# Nanobody substitutions against a Tsi6 domain-containing protein

The target was a Tsi6 domain-containing protein from Bacteroidota: MYTDLEDNLTKKYYHEIVGKALLQAKEEYERSPDTPMNISFYNQLLDIKKTVIDHNEVYTKDEAYKKYPMAVMITRNFVAEEANIDYANMLKDIVWGISLYPTMIEE

The starting nanobody, numbered sequentially like the target, was: QLQLVESGGGLVQAGGSLRLSCTASGSSWFMGWFRQGPGKEREFVAVIIGDGSDTYYVDSVKGRFTISRDNAKNTLYLQMNSLKSEDTAVYYCAAAPTDRFRFGYWGKGTRVTVSS

Computed backbone of the complex, before any changes:
Amino acid sequence: MYTDLEDNLTKKYYHEIVGKALLQAKEEYERSPDTPMNISFYNQLLDIKKTVIDHNEVYTKDEAYKKYPMAVMITRNFVAEEANIDYANMLKDIVWGISLYPTMIEE
Amino acid sequence: QLQLVESGGGLVQAGGSLRLSCTASGSSWFMGWFRQGPGKEREFVAVIIGDGSDTYYVDSVKGRFTISRDNAKNTLYLQMNSLKSEDTAVYYCAAAPTDRFRFGYWGKGTRVTVSS
């Protein structure tokens, strides 16, 4: 089961969930490469890793949600399936965590 | 506990307009509209984020519907123009209790019927 970022608000955990989401987004893109949402999620996650984690770029809450609409895009498909729910919540937490990342403790 | 009360639904002819309102008992960073048509699952319509500069719509309503908010009154609006029969639904106001994008509070809905 996915552990919410709010319950472990650390850079280590943020890196972990970004890595897990990247792996799943890549697998979904490879399974269905013609689905625009799959490409968009994968590209957004790659950009988040590069800008937020690797380059320590700082974003306000508004800037993060505007640049990374992934959380809004997930809401369009709010069918409650357990596997989709955990992944959906992970992606939403990744976007939510962007503005908080500079202030997260390491572990 | 956030309470949401919708109003403004009614019967309207195709091509007409309606404005829905949703009064919230407190502030919320994310507020949105969803709808459920006859025999269908509830679907996303629109969301407004933060102070109101960021909006997002389902494709079928882009250019016809406008979401807005008055943060001083904790009120969310949906201006619906060029209404079509397929817009017939119960419209629900939704809000997230925090700045996480997870809707946890829902109104009871307001019915919109678009006649041909």
């Amino acid at each position: 089961m996915y552990t919410d970022l709010e319950d472990n608000l650390t850079k280590k955990y943020y890196h972990e969930i970004v890595g897990k989401a990247l792996l799943q987004a890549k697998e979904e893109y490879e399974r269905s490469p013609d689905t625009p949402m799959n490409i968009s999620f994968y590209n957004q996650l790659l950009d988040i890793k590069k800008t937020v984690i690797d380059h320590n770029e700082v974003y306000t809450k508004d800037e993060a949600y505007k640049k990374y609409p992934m959380a809004v895009m997930i809401t369009r498909n709010f069918v409650a399936e357990e596997a989709n729910i955990d992944y959906a919540n992970m992606l939403k937490d990744i976007v939510w965590g962007i503005s908080l990342y500079p202030t997260m403790i390491e572990e | 506990q956030l309470q949401l009360v919708e109003s403004g639904g009614g019967l309207v002819q195709a091509g007409g307009s309606l404005r829905l309102s949703c009064t919230a008992s407190g502030s919320s960073w994310f507020m949105g509209w969803f709808r459920q048509g006859p025999g269908k699952e509830r679907e996303f319509v629109a969301v407004i984020i933060g102070d109101g500069s960021d909006t997002y719509y389902v494709d079928s309503v882009k250019g016809r519907f406008t979401i807005s908010r008055d943060n001083a009154k904790n009120t969310l609006y949906l201006q619906m123009n060029s209404l079509k029969s397929e817009d017939t639904a119960v419209y629900y106001c939704a809000a997230a209790p925090t700045d996480r994008f997870r809707f946890g509070y829902w109104g009871k809905g307001t019915r919109v019927t678009v006649s041909s």

Every structure and outcome here reflects a computational prediction of the interface rather than a laboratory measurement.

## Candidate 1: F101R

F101R, in the nanobody's CDR3, was inferior by the score to the starting design, which remained the reference. F101 had rested against target Y65, A71, V72 and T75, with a backbone hydrogen bond to K92. The arginine variant could not be placed reliably, perhaps because a charge suited this largely nonpolar patch poorly.

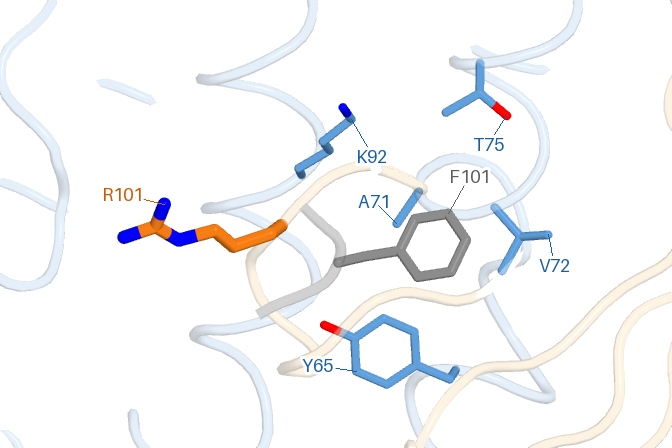
F101R, with the old side chain in gray, the new in orange, and target Y65, A71, V72, T75 and K92 in blue. Only one of the repeated predictions is pictured each time, with dashes for its possible hydrogen bonds; the text goes by what most predictions agree on, which may be fewer bonds.

## Candidate 2: R102N

Predicted affinity decreased with R102N, one residue along. R102 had formed salt bridges with target D4 and D93 and leaned on N89. No dependable pose emerged with asparagine, which is short, neutral and unable to replace those ion pairs.

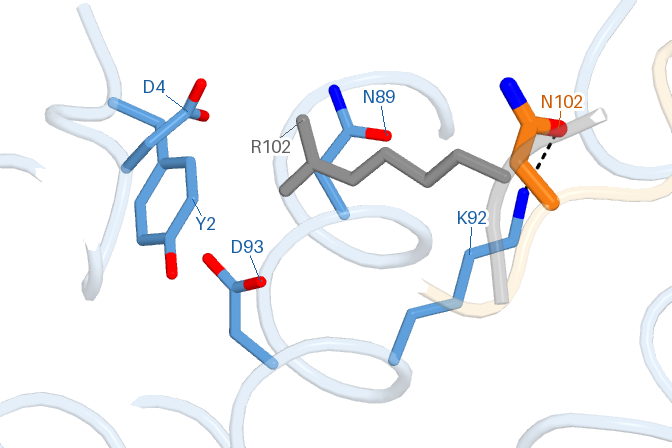
R102N near target D4, N89, K92 and D93.

## Candidate 3: W29Y

The CDR1 substitution W29Y was superior by the score and became the reference. Tryptophan had lain against target K61 and D62. Tyrosine kept K61, reached Y65 and hydrogen-bonded to D62. Pairing a ring with a hydroxyl apparently outweighed losses elsewhere, including the contact of binder V47 with target V72.

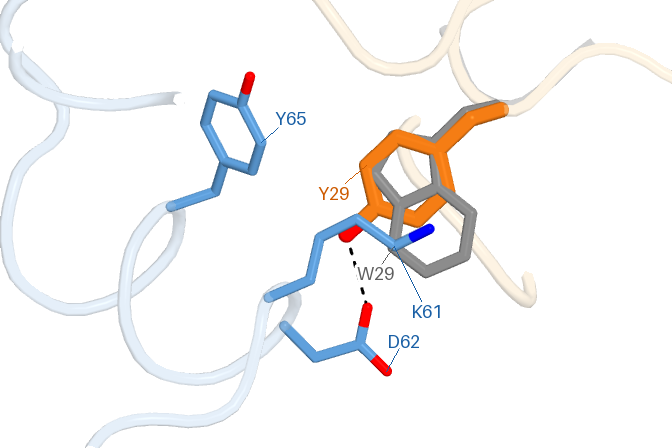
W29Y beside target K61, D62 and Y65.

## Candidate 4: D54I

With D54I in CDR2, predicted affinity increased, and the substitution was kept. Aspartate had only grazed target D62 and K66, whereas isoleucine settled against both, plausibly using their aliphatic portions. Binder V47 also regained target V72, and binder Y56 gained a hydrogen bond to the backbone of target Y65.

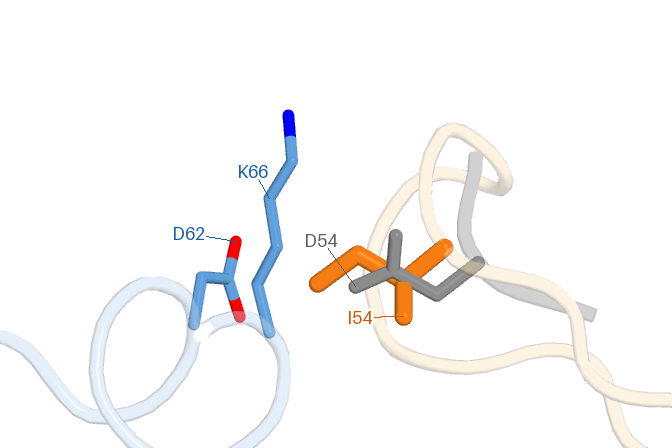
D54I with target D62 and K66.

## Candidate 5: G50H

G50H, also in CDR2, scored as inferior to the reference. Histidine hydrogen-bonded to target D62, which glycine had scarcely reached. However, binder Y29 lost its packing against target K61 and Y65, and binder I54 shifted from target D62 to Y65. Accommodating the ring seemed to cost more than the bond returned.

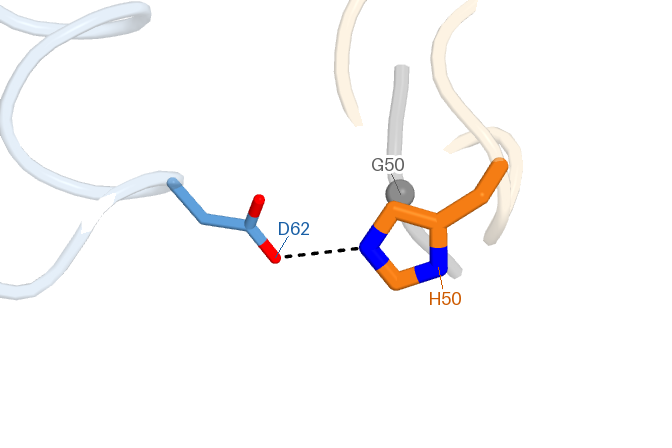
G50H next to target D62.

## Candidate 6: Y29D

Y29D in CDR1 decreased predicted affinity sharply. Tyrosine had engaged target K61, D62 and Y65, but the aspartate variant had no well-defined binding mode. Removing the ring and bringing an acid toward target D62 may both have contributed.

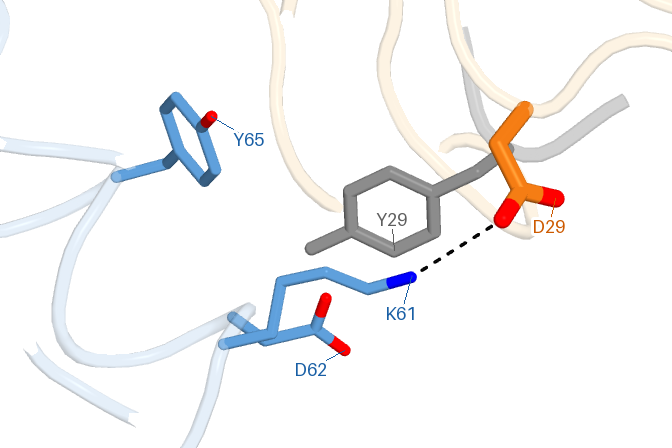
Y29D with target K61, D62 and Y65.

## Candidate 7: Y29K

The opposite charge, Y29K, was far inferior by the score. Lysine might in principle have paired with target D62, yet the complex was not modelled with confidence. Since both charges fared badly, the position probably depended on aromatic packing, which tyrosine had supplied against target K61 and Y65.

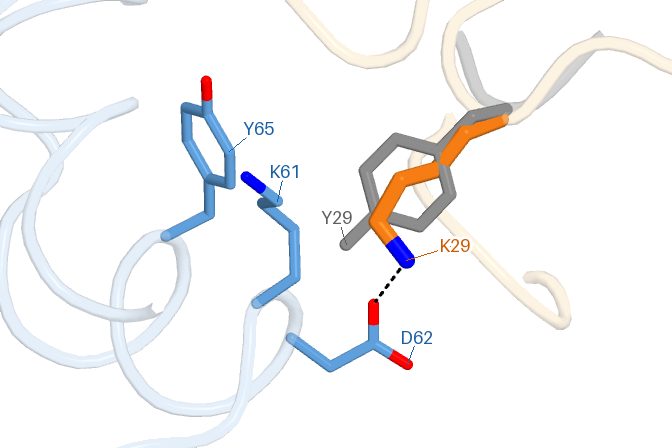
Y29K alongside target K61, D62 and Y65.

## Candidate 8: F30W

Enlarging the neighbouring CDR1 ring with F30W decreased predicted affinity. Both side chains contacted target Y65, so the extra bulk found no new partner. Binder Y56 meanwhile lost its hydrogen bond to the backbone of target K66, suggesting a disturbed fit nearby.

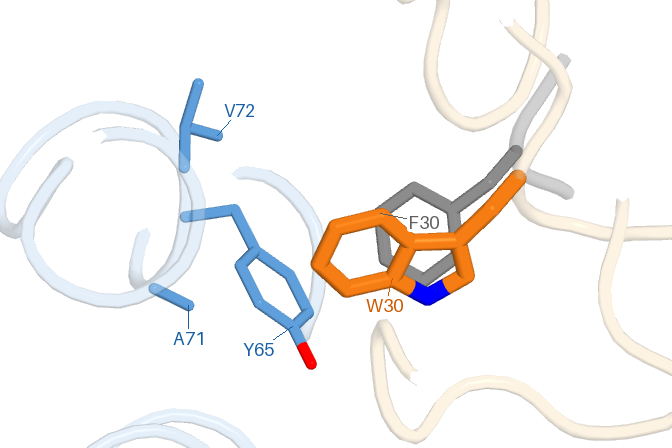
F30W near target Y65, A71 and V72.

## Candidate 9: D99F

D99F in CDR3 brought a large decrease in predicted affinity. Aspartate had made a salt bridge with target K61, a hydrogen bond to W96 and a backbone hydrogen bond to Y65. The variant's placement was uncertain, but a phenyl ring can neither pair with lysine nor bond like a carboxylate, which likely explained the loss.

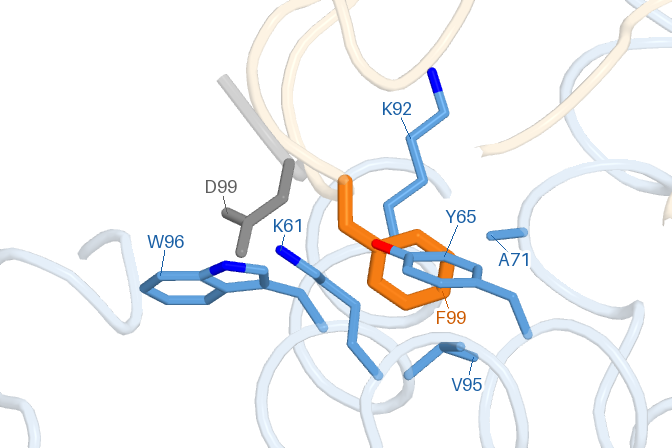
D99F laid onto the earlier design's pose, among target K61, Y65, K92 and W96.

## Candidate 10: R100P

By the score, the CDR3 substitution R100P was greatly inferior. Arginine had formed salt bridges with target D4, E6 and D93 while lying against W96. Proline yielded no trustworthy pose. It both removes the charge and restricts the backbone, and this candidate could not separate those effects.

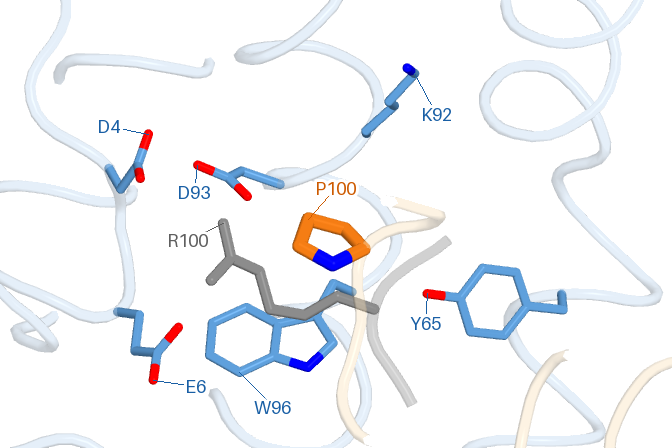
R100P with target D4, E6, D93 and W96.

## Candidate 11: Y56L

Predicted affinity decreased steeply with Y56L, at the edge of CDR2. Tyrosine had hydrogen-bonded to the backbone of target Y65 and K66 and covered P69 and V72. Leucine retained only V72, so hydrophobicity alone seemed a poor replacement for the ring's reach and its hydroxyl.

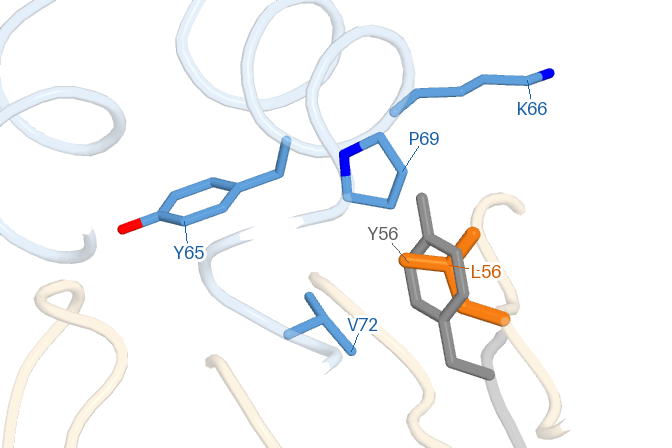
Y56L beside target Y65, K66, P69 and V72.

## Candidate 12: I54K

I54K in CDR2 was inferior by the score. Lysine kept isoleucine's contact with target K66 but lost D62, forming no salt bridge with it. Binder S53 and R102 gained hydrogen bonds, while Y56 lost its bond to the target K66 backbone. Taken with the original aspartate, this suggested that nonpolar packing served better here than either charge.

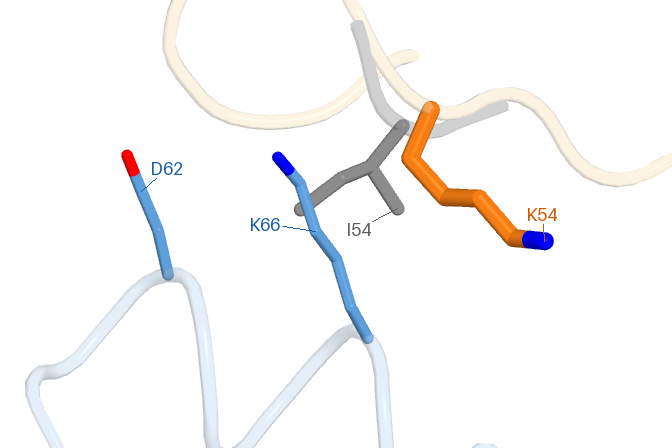
I54K near target D62 and K66.

## Candidate 13: F101N

Introducing F101N into CDR3 decreased predicted affinity. Phenylalanine had packed against target A71, V72 and T75, whereas asparagine hydrogen-bonded to T75 and the A71 backbone. As with arginine earlier, a polar side chain apparently could not make up for the nonpolar surface of the ring.

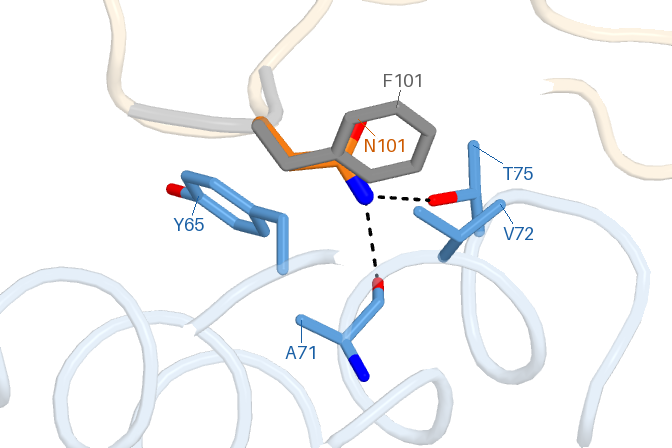
F101N with target Y65, A71, V72 and T75.

## Candidate 14: A96G

A96G, early in CDR3, scored as superior and was carried forward. Neither residue touched the target consistently, so direct contacts did not explain the gain. Glycine may have let the loop settle differently: binder I49 and F101 picked up target Y65 as binder F30 released it, and binder F103 reached target T75.

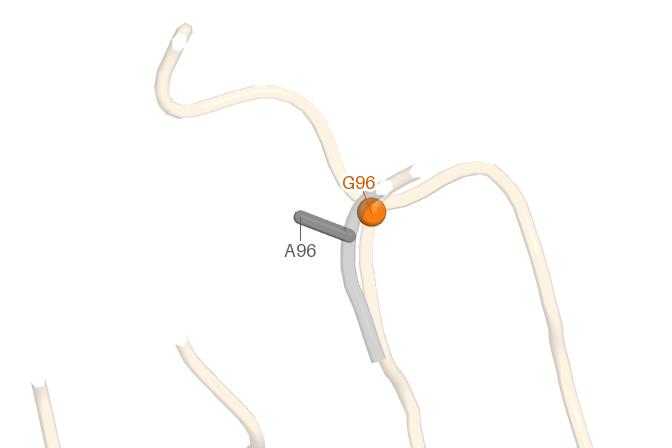
A96G, with no target residue close enough to be drawn.

## Candidate 15: R102W

The candidate carrying R102W in CDR3 was far inferior by the score. Arginine had paired with target D4 and D93 and rested on N89 and K92. Tryptophan instead occupied the target patch of Y65, A71, V72 and T75, where binder F44, V47 and I49 lost contacts. Together with R102N, this pointed to a need for the salt bridges.

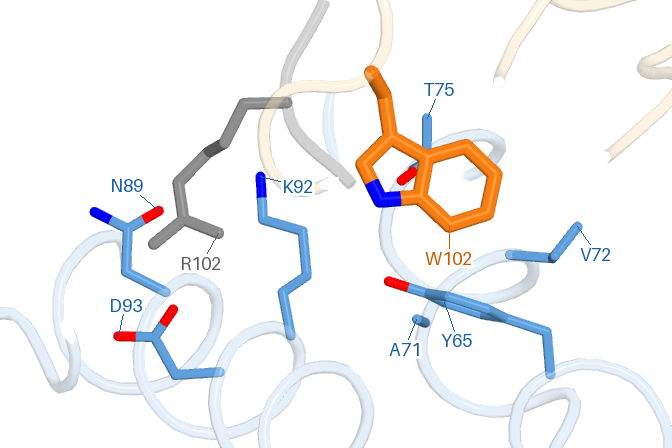
R102W among target Y65, A71, V72, T75, N89, K92 and D93.

## Candidate 16: G52E

G52E in CDR2 increased predicted affinity and joined the reference. Glycine had made no lasting contact, while glutamate lay against target D62 and hydrogen-bonded to it through the backbone. Binder Y29 and D51 also gained hydrogen bonds with that residue. These additions presumably outweighed the repulsion between the two nearby acids.

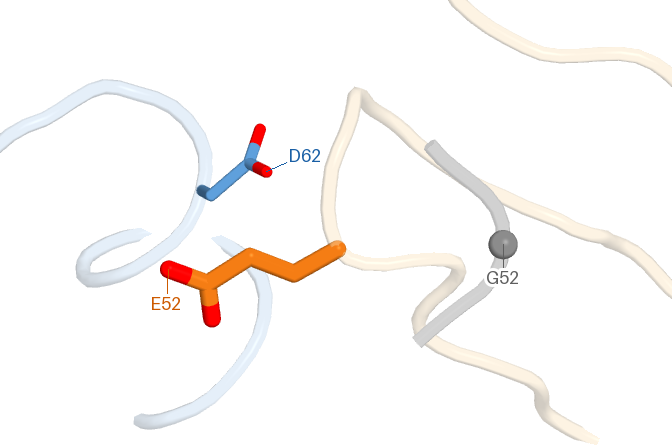
G52E beside target D62, with the old binder laid onto the new pose.

## Candidate 17: R100W

With R100W in CDR3, predicted affinity decreased greatly. Tryptophan still packed against target E6 and W96, touched D4 and hydrogen-bonded to D93, but arginine's salt bridges were gone. Because the packing survived, charge was the likeliest missing ingredient, consistent with R100P.

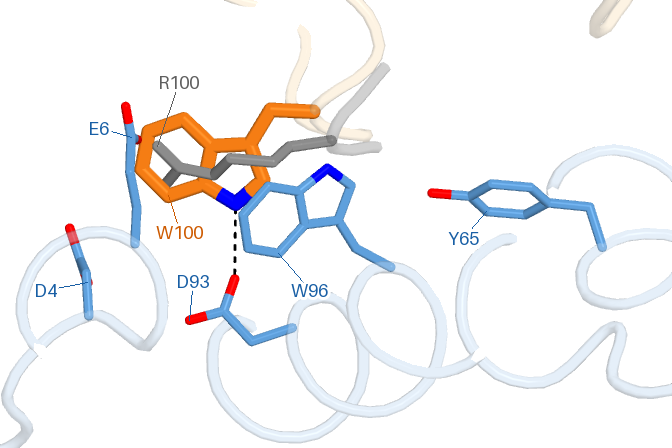
R100W near target D4, E6, D93 and W96.

## The design with W29Y, G52E, D54I and A96G

The best design combined these four substitutions, had a confidently modelled interface and was far superior to the start by the score.

Its sequence was: QLQLVESGGGLVQAGGSLRLSCTASGSSYFMGWFRQGPGKEREFVAVIIGDESITYYVDSVKGRFTISRDNAKNTLYLQMNSLKSEDTAVYYCAAGPTDRFRFGYWGKGTRVTVSS

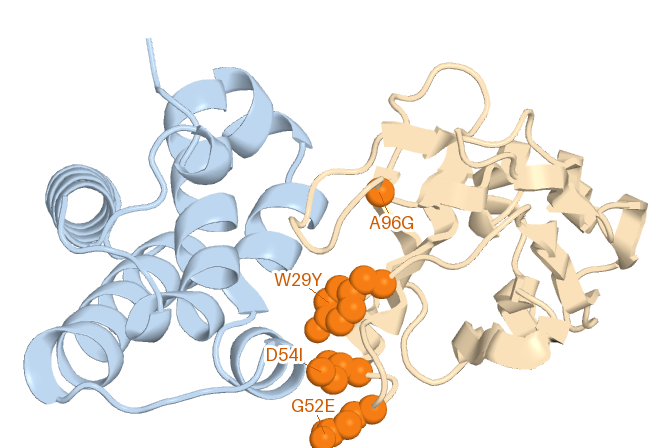
The whole final complex, with the target in pale blue, the binder in pale orange and the substituted side chains as orange spheres.

The predictions favored a CDR3 that matched the target's charges. Binder R100 and R102 faced the acidic cluster of target D4, E6 and D93, while binder D99 met target K61 and W96. Between the arginines, F101 supplied a nonpolar ring for the helical surface formed by target Y65, A71, V72 and T75.

Outside CDR3, they favored tyrosines at binder positions 29 and 56, each combining packing with hydrogen bonding, and a nonpolar I54 against target D62 and K66. Glutamate was preferred to glycine at binder position 52, while glycine was the better of the residues compared at 50 and 96.

The changes to avoid, by these predictions, were neutralizing the charged CDR3 anchors, removing the rings at binder positions 29, 56 or 101, placing a charge at 54, and adding bulk at 30 or 50. At positions 50, 100 and 101, a new hydrogen bond did not appear to repay the packing or salt bridges given up for it.